# Antibody substitutions against a Helicobacter FeoA-like protein

The target is a ferrous iron transporter FeoA-like domain-containing protein from Helicobacter, possibly a single domain of it: MKLDTCEYNRSYKVTAINLEDIVAKERLASLGIVIGALITSLQTSAKKATISVQVHQTIIALRSEEARQIEVEPM

The starting binder is an antibody Fv: VH: QVQLQESGPGLVKPSETLSLTCTVSGFSDDINFFSWIRQPPGKGLEWIGYIFSTGATNFHSPLKSRVTISVDTSKNQFSLKLSSVTAADTAVYYCAKVTLELSPSGLAILRFAYWGQGTLVTVSS VL: DIQMTQSPSSLSASVGDRVTITCRASENVNNNLAWYQQKQGKAPKLLLYAADKLEDGVPSRFSGSGSGTDYTLTISSLQPEDFATYFCQHLVRTPWTFGQGTKLEIK

Here is the predicted structure of the unmutated complex.
């Protein structure tokens, strides 16, 4: 399933990161968003343009288009 | 004009549960992200935990086993319960709204922009 | 957990003085740092966020600087209403810990 469709306040494990842009992929990796990482979905903005997630103890804001390129599975 | 007001009993007996409510008015954005903070008399500030209006929470780990934070969006309220209190839990309790902005790196830019007045809760026999 | 250490713990100064308060984090906080002013008996008031961004309504005599682990709050010309306790806070990851505070007193 895709990160932008996750239930809130649940833990998921990243299974694939399908971004073609290598700079964006490296930026996500520097935030801890890599295959095998645990992510919790926190909130989506009212226009659904931005999703807030927790990785470890850090709050990260992603654009929804980036989140659609991240595949996850429930823990 | 976001405004926050704490309410609840000012005196709690040891071993009982401290229960506070924060009433929020004047919402101006679509992100509803809140926190509880406490300050023992004459001492520094201690972050207790946060809650998003979606129900997602996080707590300072020494308190995690005793803390519940909840939200009632229909009443524009969020609450704190702290169980099994001792004299060490005597403090002024504040509620705050957390403001979140995007950053180019993806790290959220956070700040506690709005605070309630605070309410003193004394734990005493 | 990231520890925040403020220096000095207290200082005395006169109206018109330039005042500098420092905050050191035990690890890099990537400029995710806020400064608050607290007057006795009142809630903290946000002054600065993201290390150097001034909150709306805060006088321009307040400024912030720093990076990595070392951050500074500066009051360029102290006013009578600035006598208070000042706190830094990091918000890079939970727990969002505060510094122990710096009490600024009239000389």
């Amino acid at each position: 399933m895709k990160l932008d469709t996750c239930e809130y306040n649940r833990s998921y494990k990243v299974t694939a990161i399908n971004l073609e842009d290598i700079v964006a992929k490296e930026r996500l990796a520097s935030l801890g968003i890599v295959i095998g990482a645990l992510i919790t979905s926190l909130q989506t903005s009212a226009k659904k343009a931005t999703i807030s997630v927790q990785v470890h103890q850090t709050i990260i804001a992603l654009r929804s288009e980036e989140a659609r390129q991240i595949e996850v599975e429930p823990m | 004009q976001v405004q926050l007001q704490e309410s609840g009993p000012g005196l709690v007996k040891p071993s009982e549960t401290l229960s506070l409510t924060c009433t929020v008015s004047g919402f101006s954005d679509d992100i509803n992200f809140f926190s509880w903070i406490r300050q023992p008399p004459g001492k520094g500030l201690e972050w207790i935990g946060y809650i998003f209006s979606t129900g997602a929470t996080n707590f300072h780990s020494p308190l995690k086993s005793r803390v519940t934070i909840s939200v009632d969006t229909s009443k524009n309220q969020f609450s704190l319960k702290l169980s099994s209190v001792t004299a060490a839990d005597t403090a002024v309790y504040y509620c705050a709204k957390v403001t979140l902005e995007l950053s180019p790196s993806g790290l959220a830019i956070l700040r506690f922009a709005y605070w309630g007045q605070g309410t003193l809760v004394t734990v005493s026999s | 957990d990231i520890q925040m250490t403020q220096s000095p713990s207290s200082l005395s100064a006169s109206v018109g003085d330039r005042v500098t308060i420092t905050c050191r984090a035990s690890e890099n906080v990537n400029n995710n740092l806020a400064w608050y002013q607290q007057k006795q008996g009142k809630a903290p008031k946000l002054l600065l966020y993201a290390a150097d961004k001034l909150e709306d309504g805060v006088p321009s005599r307040f400024s912030g600087s720093g990076s990595g682990t070392d951050y500074t709050l500066t009051i360029s010309s102290l006013q009578p209403e600035d006598f208070a306790t000042y706190f830094c806070q990091h918000l890079v990851r939970t727990p969002w810990t505060f510094g122990q505070g710096t009490k600024l007193e009239i000389k």

The prefixes H: and L: mark heavy- and light-chain positions, numbered sequentially along each chain, and unprefixed residues belong to the target. All structures and binding effects here are model predictions, not experimental findings.

The site consists mostly of strands and their adjoining loops. CDR-H1 and CDR-H2 lie around L42 and Q43, CDR-H3 forms backbone hydrogen bonds with I59 and A61, and CDR-L3 meets Q57. Each round modifies the parent sequence, the best design so far, and is compared with it.

## Round 1: P to L at position L:95

Carrying leucine here, the binder is predicted to bind worse than the parent sequence. Neither residue keeps a steady hold on the target, but contacts shift elsewhere, and H:Y50 loses Q54 and I59. The rigid proline may help shape CDR-L3.

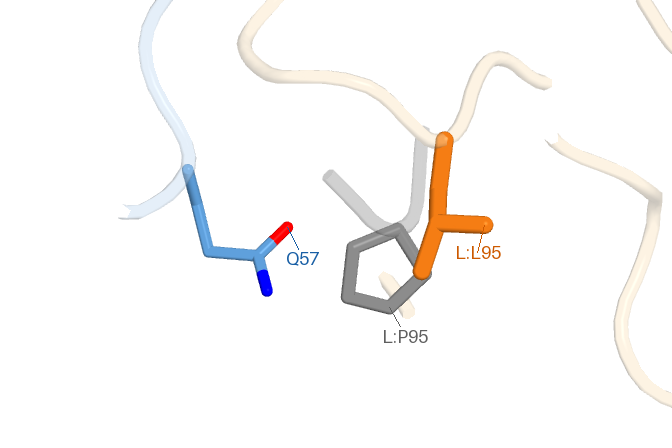
P to L at position L:95 near Q57, with the old side chain gray, the new one orange and the target blue. These views use one predicted model apiece and draw its polar contacts as dashes; a bond that most other predictions lack is treated as absent in the text.

## Round 2: P to G at position H:104

Put simply, glycine leaves the modelled grip about as it was. Both residues only graze R27, so this proline's rigidity seems dispensable.

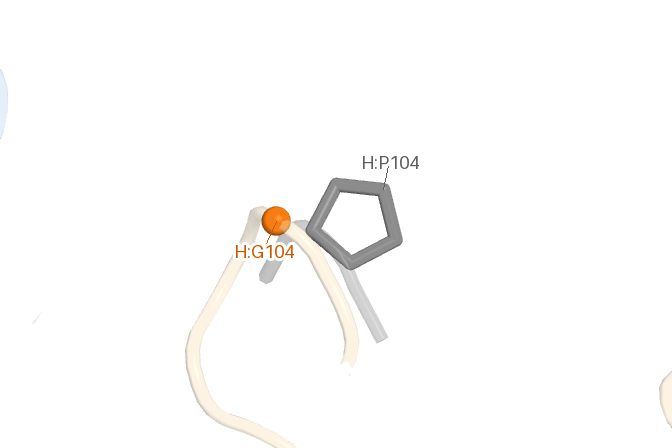
P to G at position H:104, with no target residue close enough to draw.

## Round 3: P to N at position L:95

Under this substitution, predicted affinity goes down. Asparagine makes no lasting contact either, while L:T94 loses a hydrogen bond to Q57, and H:F52 and L:W96 leave I59. Both a nonpolar and a polar replacement fare worse, suggesting a structural role for the proline.

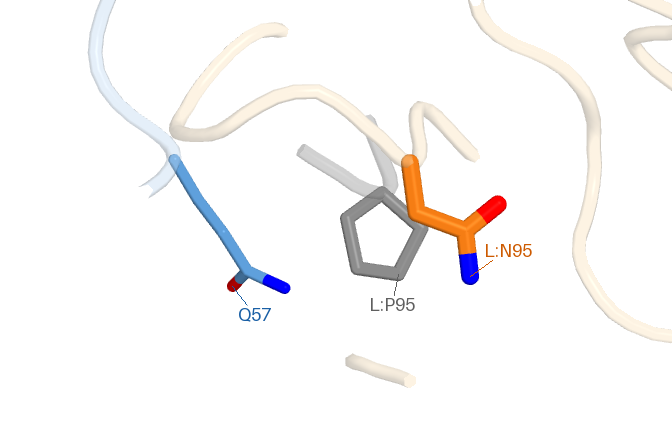
P to N at position L:95, shown with Q57.

## Round 4: F to V at position H:52, S to P at position H:105, R to Q at position L:93

This variant behaves in the model much like the parent sequence. H:V52 gives up most of the ring's packing on L42, Q43 and I59. H:P105 trades a backbone hydrogen bond to R27 for packing on A24 and R27, and L:Q93 stays against Q57. H:I31 gains contacts while H:A108 loses its backbone bond with I59, so gains and losses may cancel.

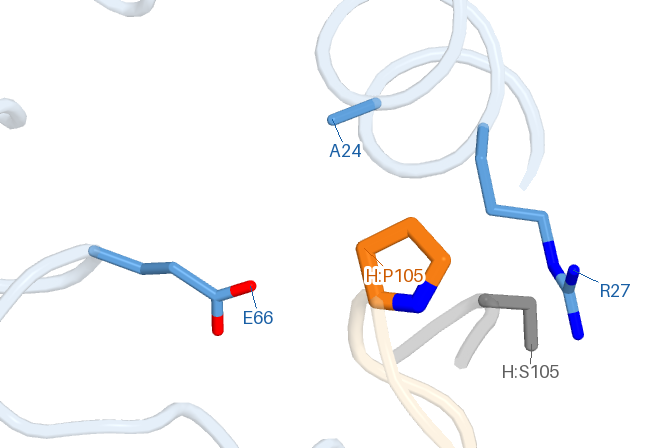
S to P at position H:105 with A24, R27 and E66, the old binder overlaid on the new pose.

## Round 5: T to L at position H:54

For the leucine variant, the computed strength of binding shrinks. Leucine still rests on Y8 and Q43, but it lacks the hydroxyl with which threonine bonds to the L42 backbone, a likely reason for the drop.

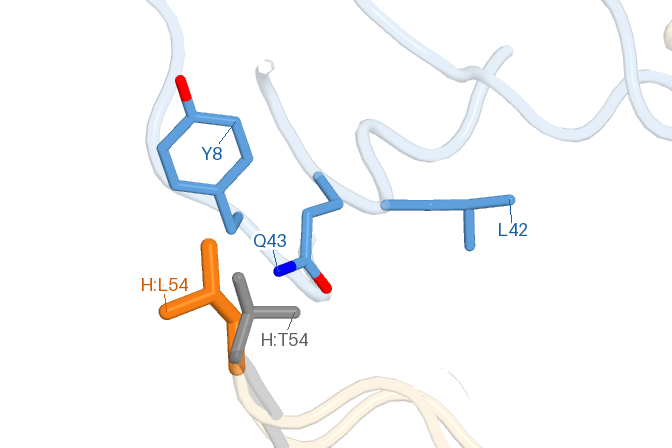
T to L at position H:54, beside Y8, L42 and Q43.

## Round 6: F to K at position H:33

Carrying lysine, the binder is expected to bind far worse than the parent sequence. It gains a hydrogen bond to Q43 and loses the ring's packing on I59. Placing a charge beside this hydrophobic patch probably costs more than the bond returns.

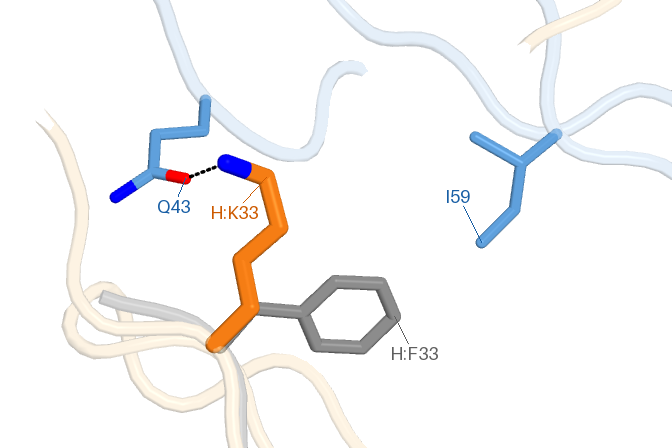
F to K at position H:33, with Q43 and I59.

## Round 7: N to D at position H:58

Aspartate is predicted to make the binder stick more tightly. Asparagine only brushes Q54, whereas aspartate hydrogen-bonds to it, and a carboxylate is a strong acceptor for a glutamine amide. L:R93 also picks up packing on T58. H:D58 joins the parent sequence.

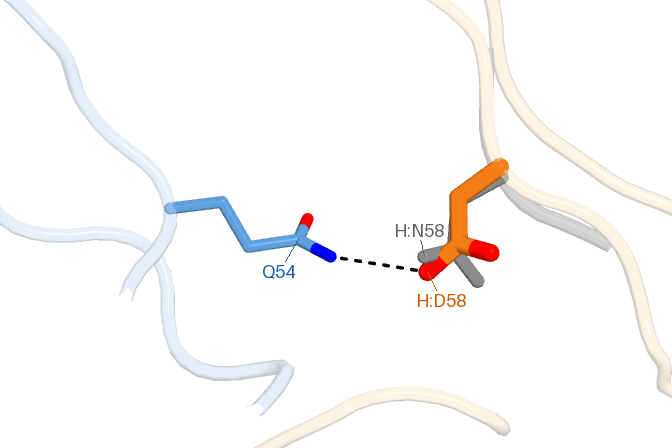
N to D at position H:58, next to Q54.

## Round 8: T to W at position H:57

With tryptophan, modelled affinity goes down. Both residues hardly reach N9, and the only other change is added packing of H:D30 on S45. The contacts do not explain the loss.

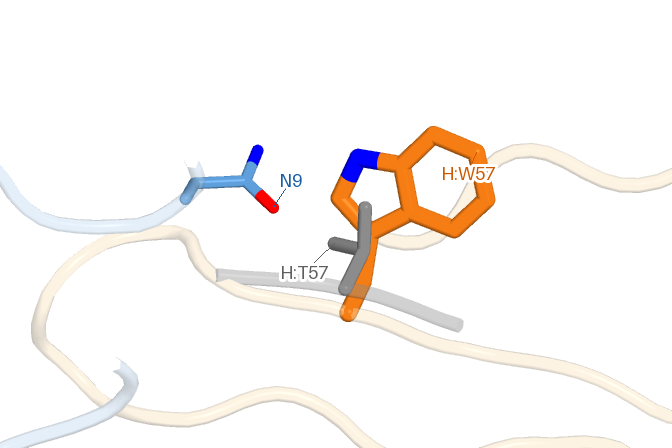
T to W at position H:57, near N9.

## Round 9: T to S at position H:54

The serine variant is computed to be roughly equivalent to the parent sequence. Unlike leucine, serine keeps a hydroxyl and the bond to the L42 backbone. It still touches Y8, and a backbone hydrogen bond replaces the packing on Q43. Threonine stays for now.

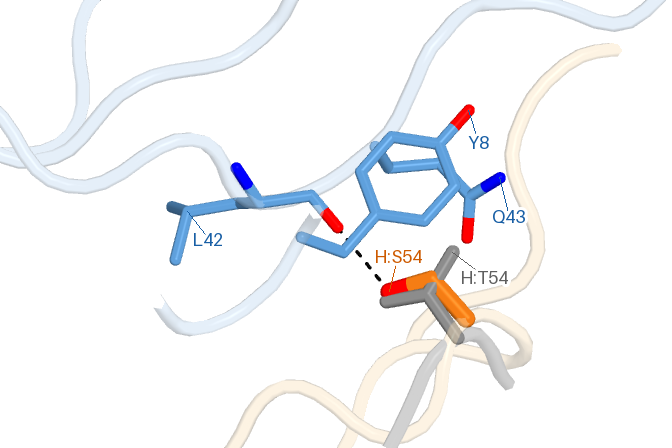
T to S at position H:54, with Y8, L42 and Q43.

## Round 10: G to S at position H:106

For this variant, the predicted strength of binding persists. The backbone bond with A61 survives, although H:S105 loses its bond to R27. A small side chain apparently fits.

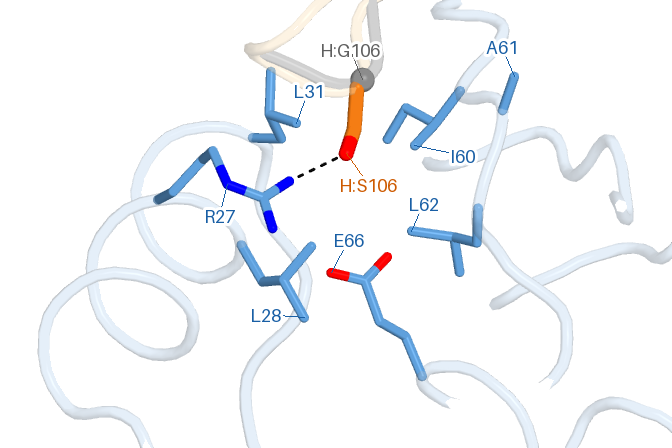
G to S at position H:106, among R27, L28, L31, I60, A61, L62 and E66.

## Round 11: L to R at position H:102

Carrying arginine, the binder is predicted to bind better than the parent sequence. Leucine lies against T50 and A61. Arginine packs on A61 and R63, hydrogen-bonds to the A61 backbone and forms a salt bridge with E66. These gains appear to outweigh the nearby positive charges of R27 and R63. H:R102 is carried forward.

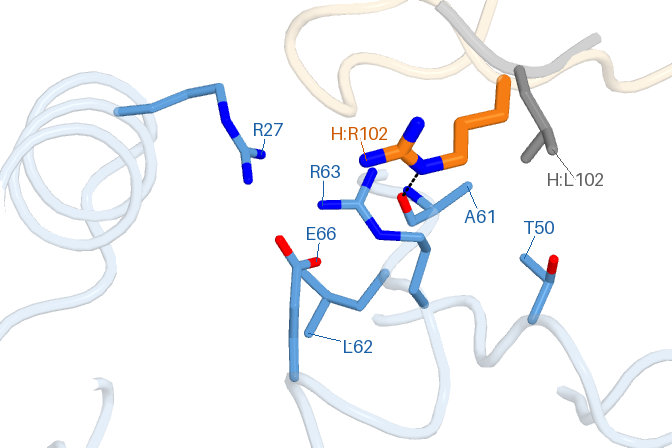
L to R at position H:102, with R27, T50, A61, L62, R63 and E66.

## Round 12: S to D at position H:53

Put simply, the binder is expected to stick about as before. Aspartate adds a hydrogen bond to Q43 where serine has no steady contact. The cost of stripping water from a carboxylate may offset that gain.

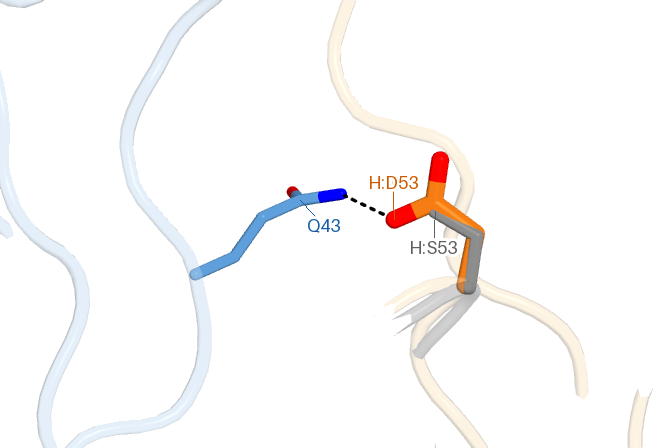
S to D at position H:53, beside Q43.

## Round 13: G to Y at position H:55, L to F at position H:107, V to L at position L:92

Under these substitutions, predicted affinity falls steeply. H:Y55, replacing a glycine that skims N9, packs on Y8 and N9 and bonds to the L42 backbone, while H:T54 loses its contacts with Y8, L42 and Q43. H:F107 keeps L31 and adds T58, and L:L92, like valine, scarcely meets T58. Tyrosine may displace its neighbor, but no substitution is tested alone.

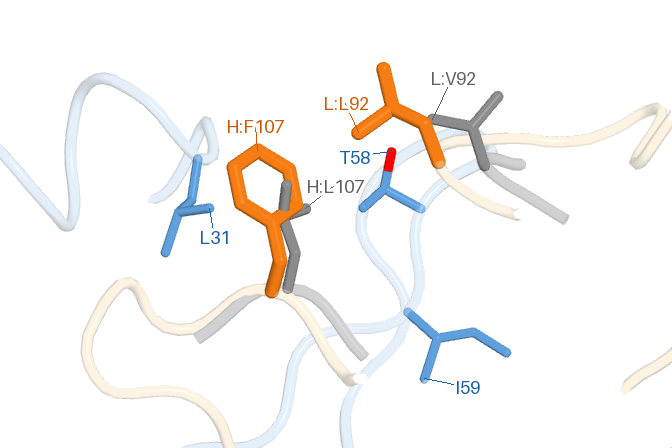
L to F at position H:107 and V to L at position L:92, with L31, T58 and I59.

## Round 14: F to M at position H:33, T to S at position H:54, T to I at position H:99

This variant behaves in the model as an improved binder. H:M33 touches I59 only lightly but, unlike lysine, is uncharged. H:S54 repeats its round 9 contacts, H:I99 has no steady target contact, just like threonine, and H:T57 gains a backbone bond to N9. Serine alone was neutral in an earlier background, and the gain cannot be assigned to one substitution. All three enter the parent sequence.

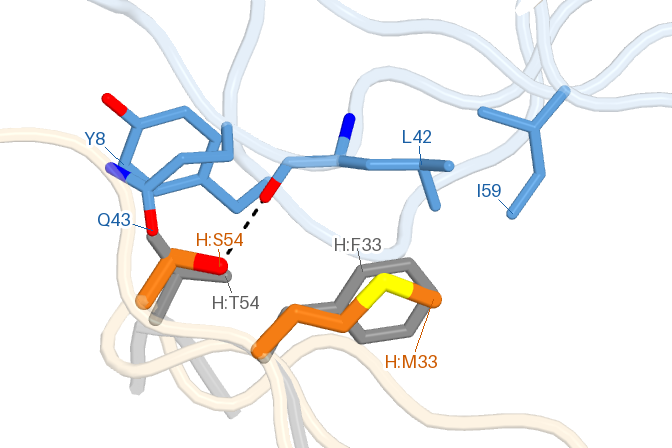
T to S at position H:54 and F to M at position H:33, with Y8, L42, Q43 and I59.

## Round 15: S to N at position H:54, D to Q at position H:58, L to I at position H:100

For this variant, the modelled strength of binding shrinks. H:N54 keeps the L42 bond and contacts Y8 and Q43, and H:I100 stays as marginal at the interface as leucine. H:Q58 loses the hydrogen bond to Q54, and H:F52 slips off I59. Round 7 makes the missing aspartate a plausible cause, though it is not isolated here.

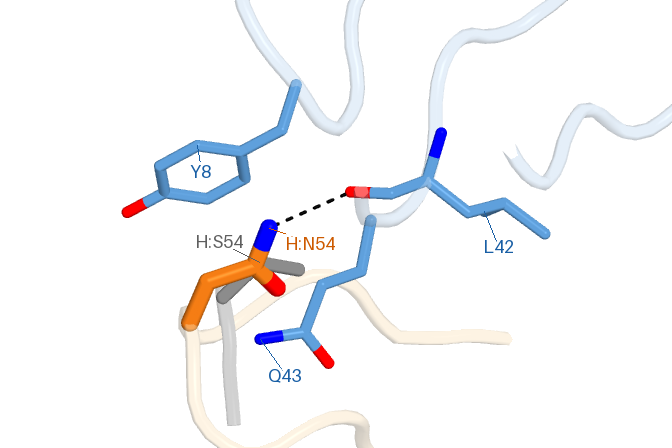
S to N at position H:54, against Y8, L42 and Q43.

## Round 16: F to L at position H:52, S to K at position H:105, G to L at position H:106

Carrying these substitutions, the binder is predicted to bind far worse than the parent sequence. H:L52 retains L42 but loses Q43 and I59. H:K105 loses the bond to R27 and puts a positive charge near it. H:L106 keeps its A61 bond and packs on R27, L28, L31 and L62, yet H:R102 loses its own bond to A61. Round 4 tolerates a smaller residue at H:52, so crowding or repulsion in CDR-H3 may contribute, but the effects cannot be separated.

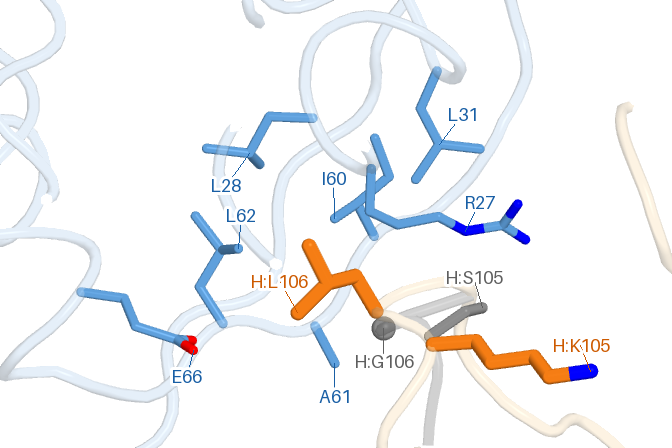
G to L at position H:106 and S to K at position H:105, with R27, L28, L31, I60, A61, L62 and E66.

## The final design

The best design comes from round 14 and carries H:M33, H:S54, H:D58, H:I99 and H:R102. It is predicted to bind far better than the starting antibody, with a confidently modelled interface.

Its sequence is: VH: QVQLQESGPGLVKPSETLSLTCTVSGFSDDINMFSWIRQPPGKGLEWIGYIFSSGATDFHSPLKSRVTISVDTSKNQFSLKLSSVTAADTAVYYCAKVILERSPSGLAILRFAYWGQGTLVTVSS VL: DIQMTQSPSSLSASVGDRVTITCRASENVNNNLAWYQQKQGKAPKLLLYAADKLEDGVPSRFSGSGSGTDYTLTISSLQPEDFATYFCQHLVRTPWTFGQGTKLEIK

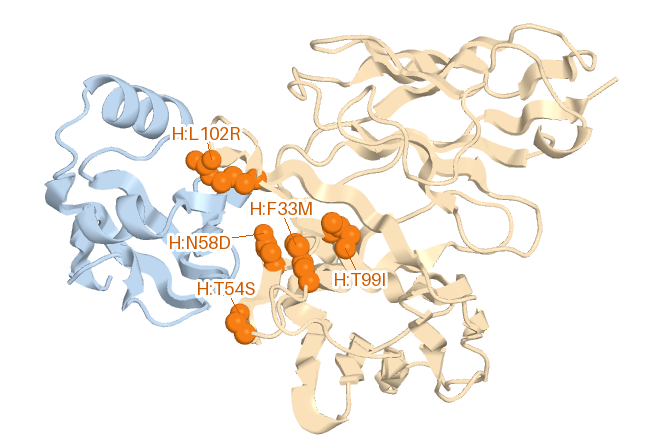
The whole final complex, with the target pale blue, the binder pale orange and side chains that differ from the start as orange spheres.

## What this target wants from a binder

The predictions favor a binder that grips the target's backbone, with H:G106 on A61, H:A108 on I59 and L:T94 on Q57. The aromatic H:Y50, H:F52 and L:W96 pack around the I59 side chain.

The clearest single gains come from aspartate at H:58, facing Q54, and arginine at H:102, beside A61 and R63. The arginine's A61 backbone bond persists in the final model, whereas its salt bridge with E66 does not appear there.

The predictions also favor serine or threonine at H:54 for the L42 backbone, an uncharged, nonpolar residue at H:33, and proline at L:95. They disfavor lysine at H:33, leucine at H:54 and tryptophan at H:57. Bulky replacements for the glycines at H:55 and H:106 deserve caution, although that evidence comes only from combined substitutions.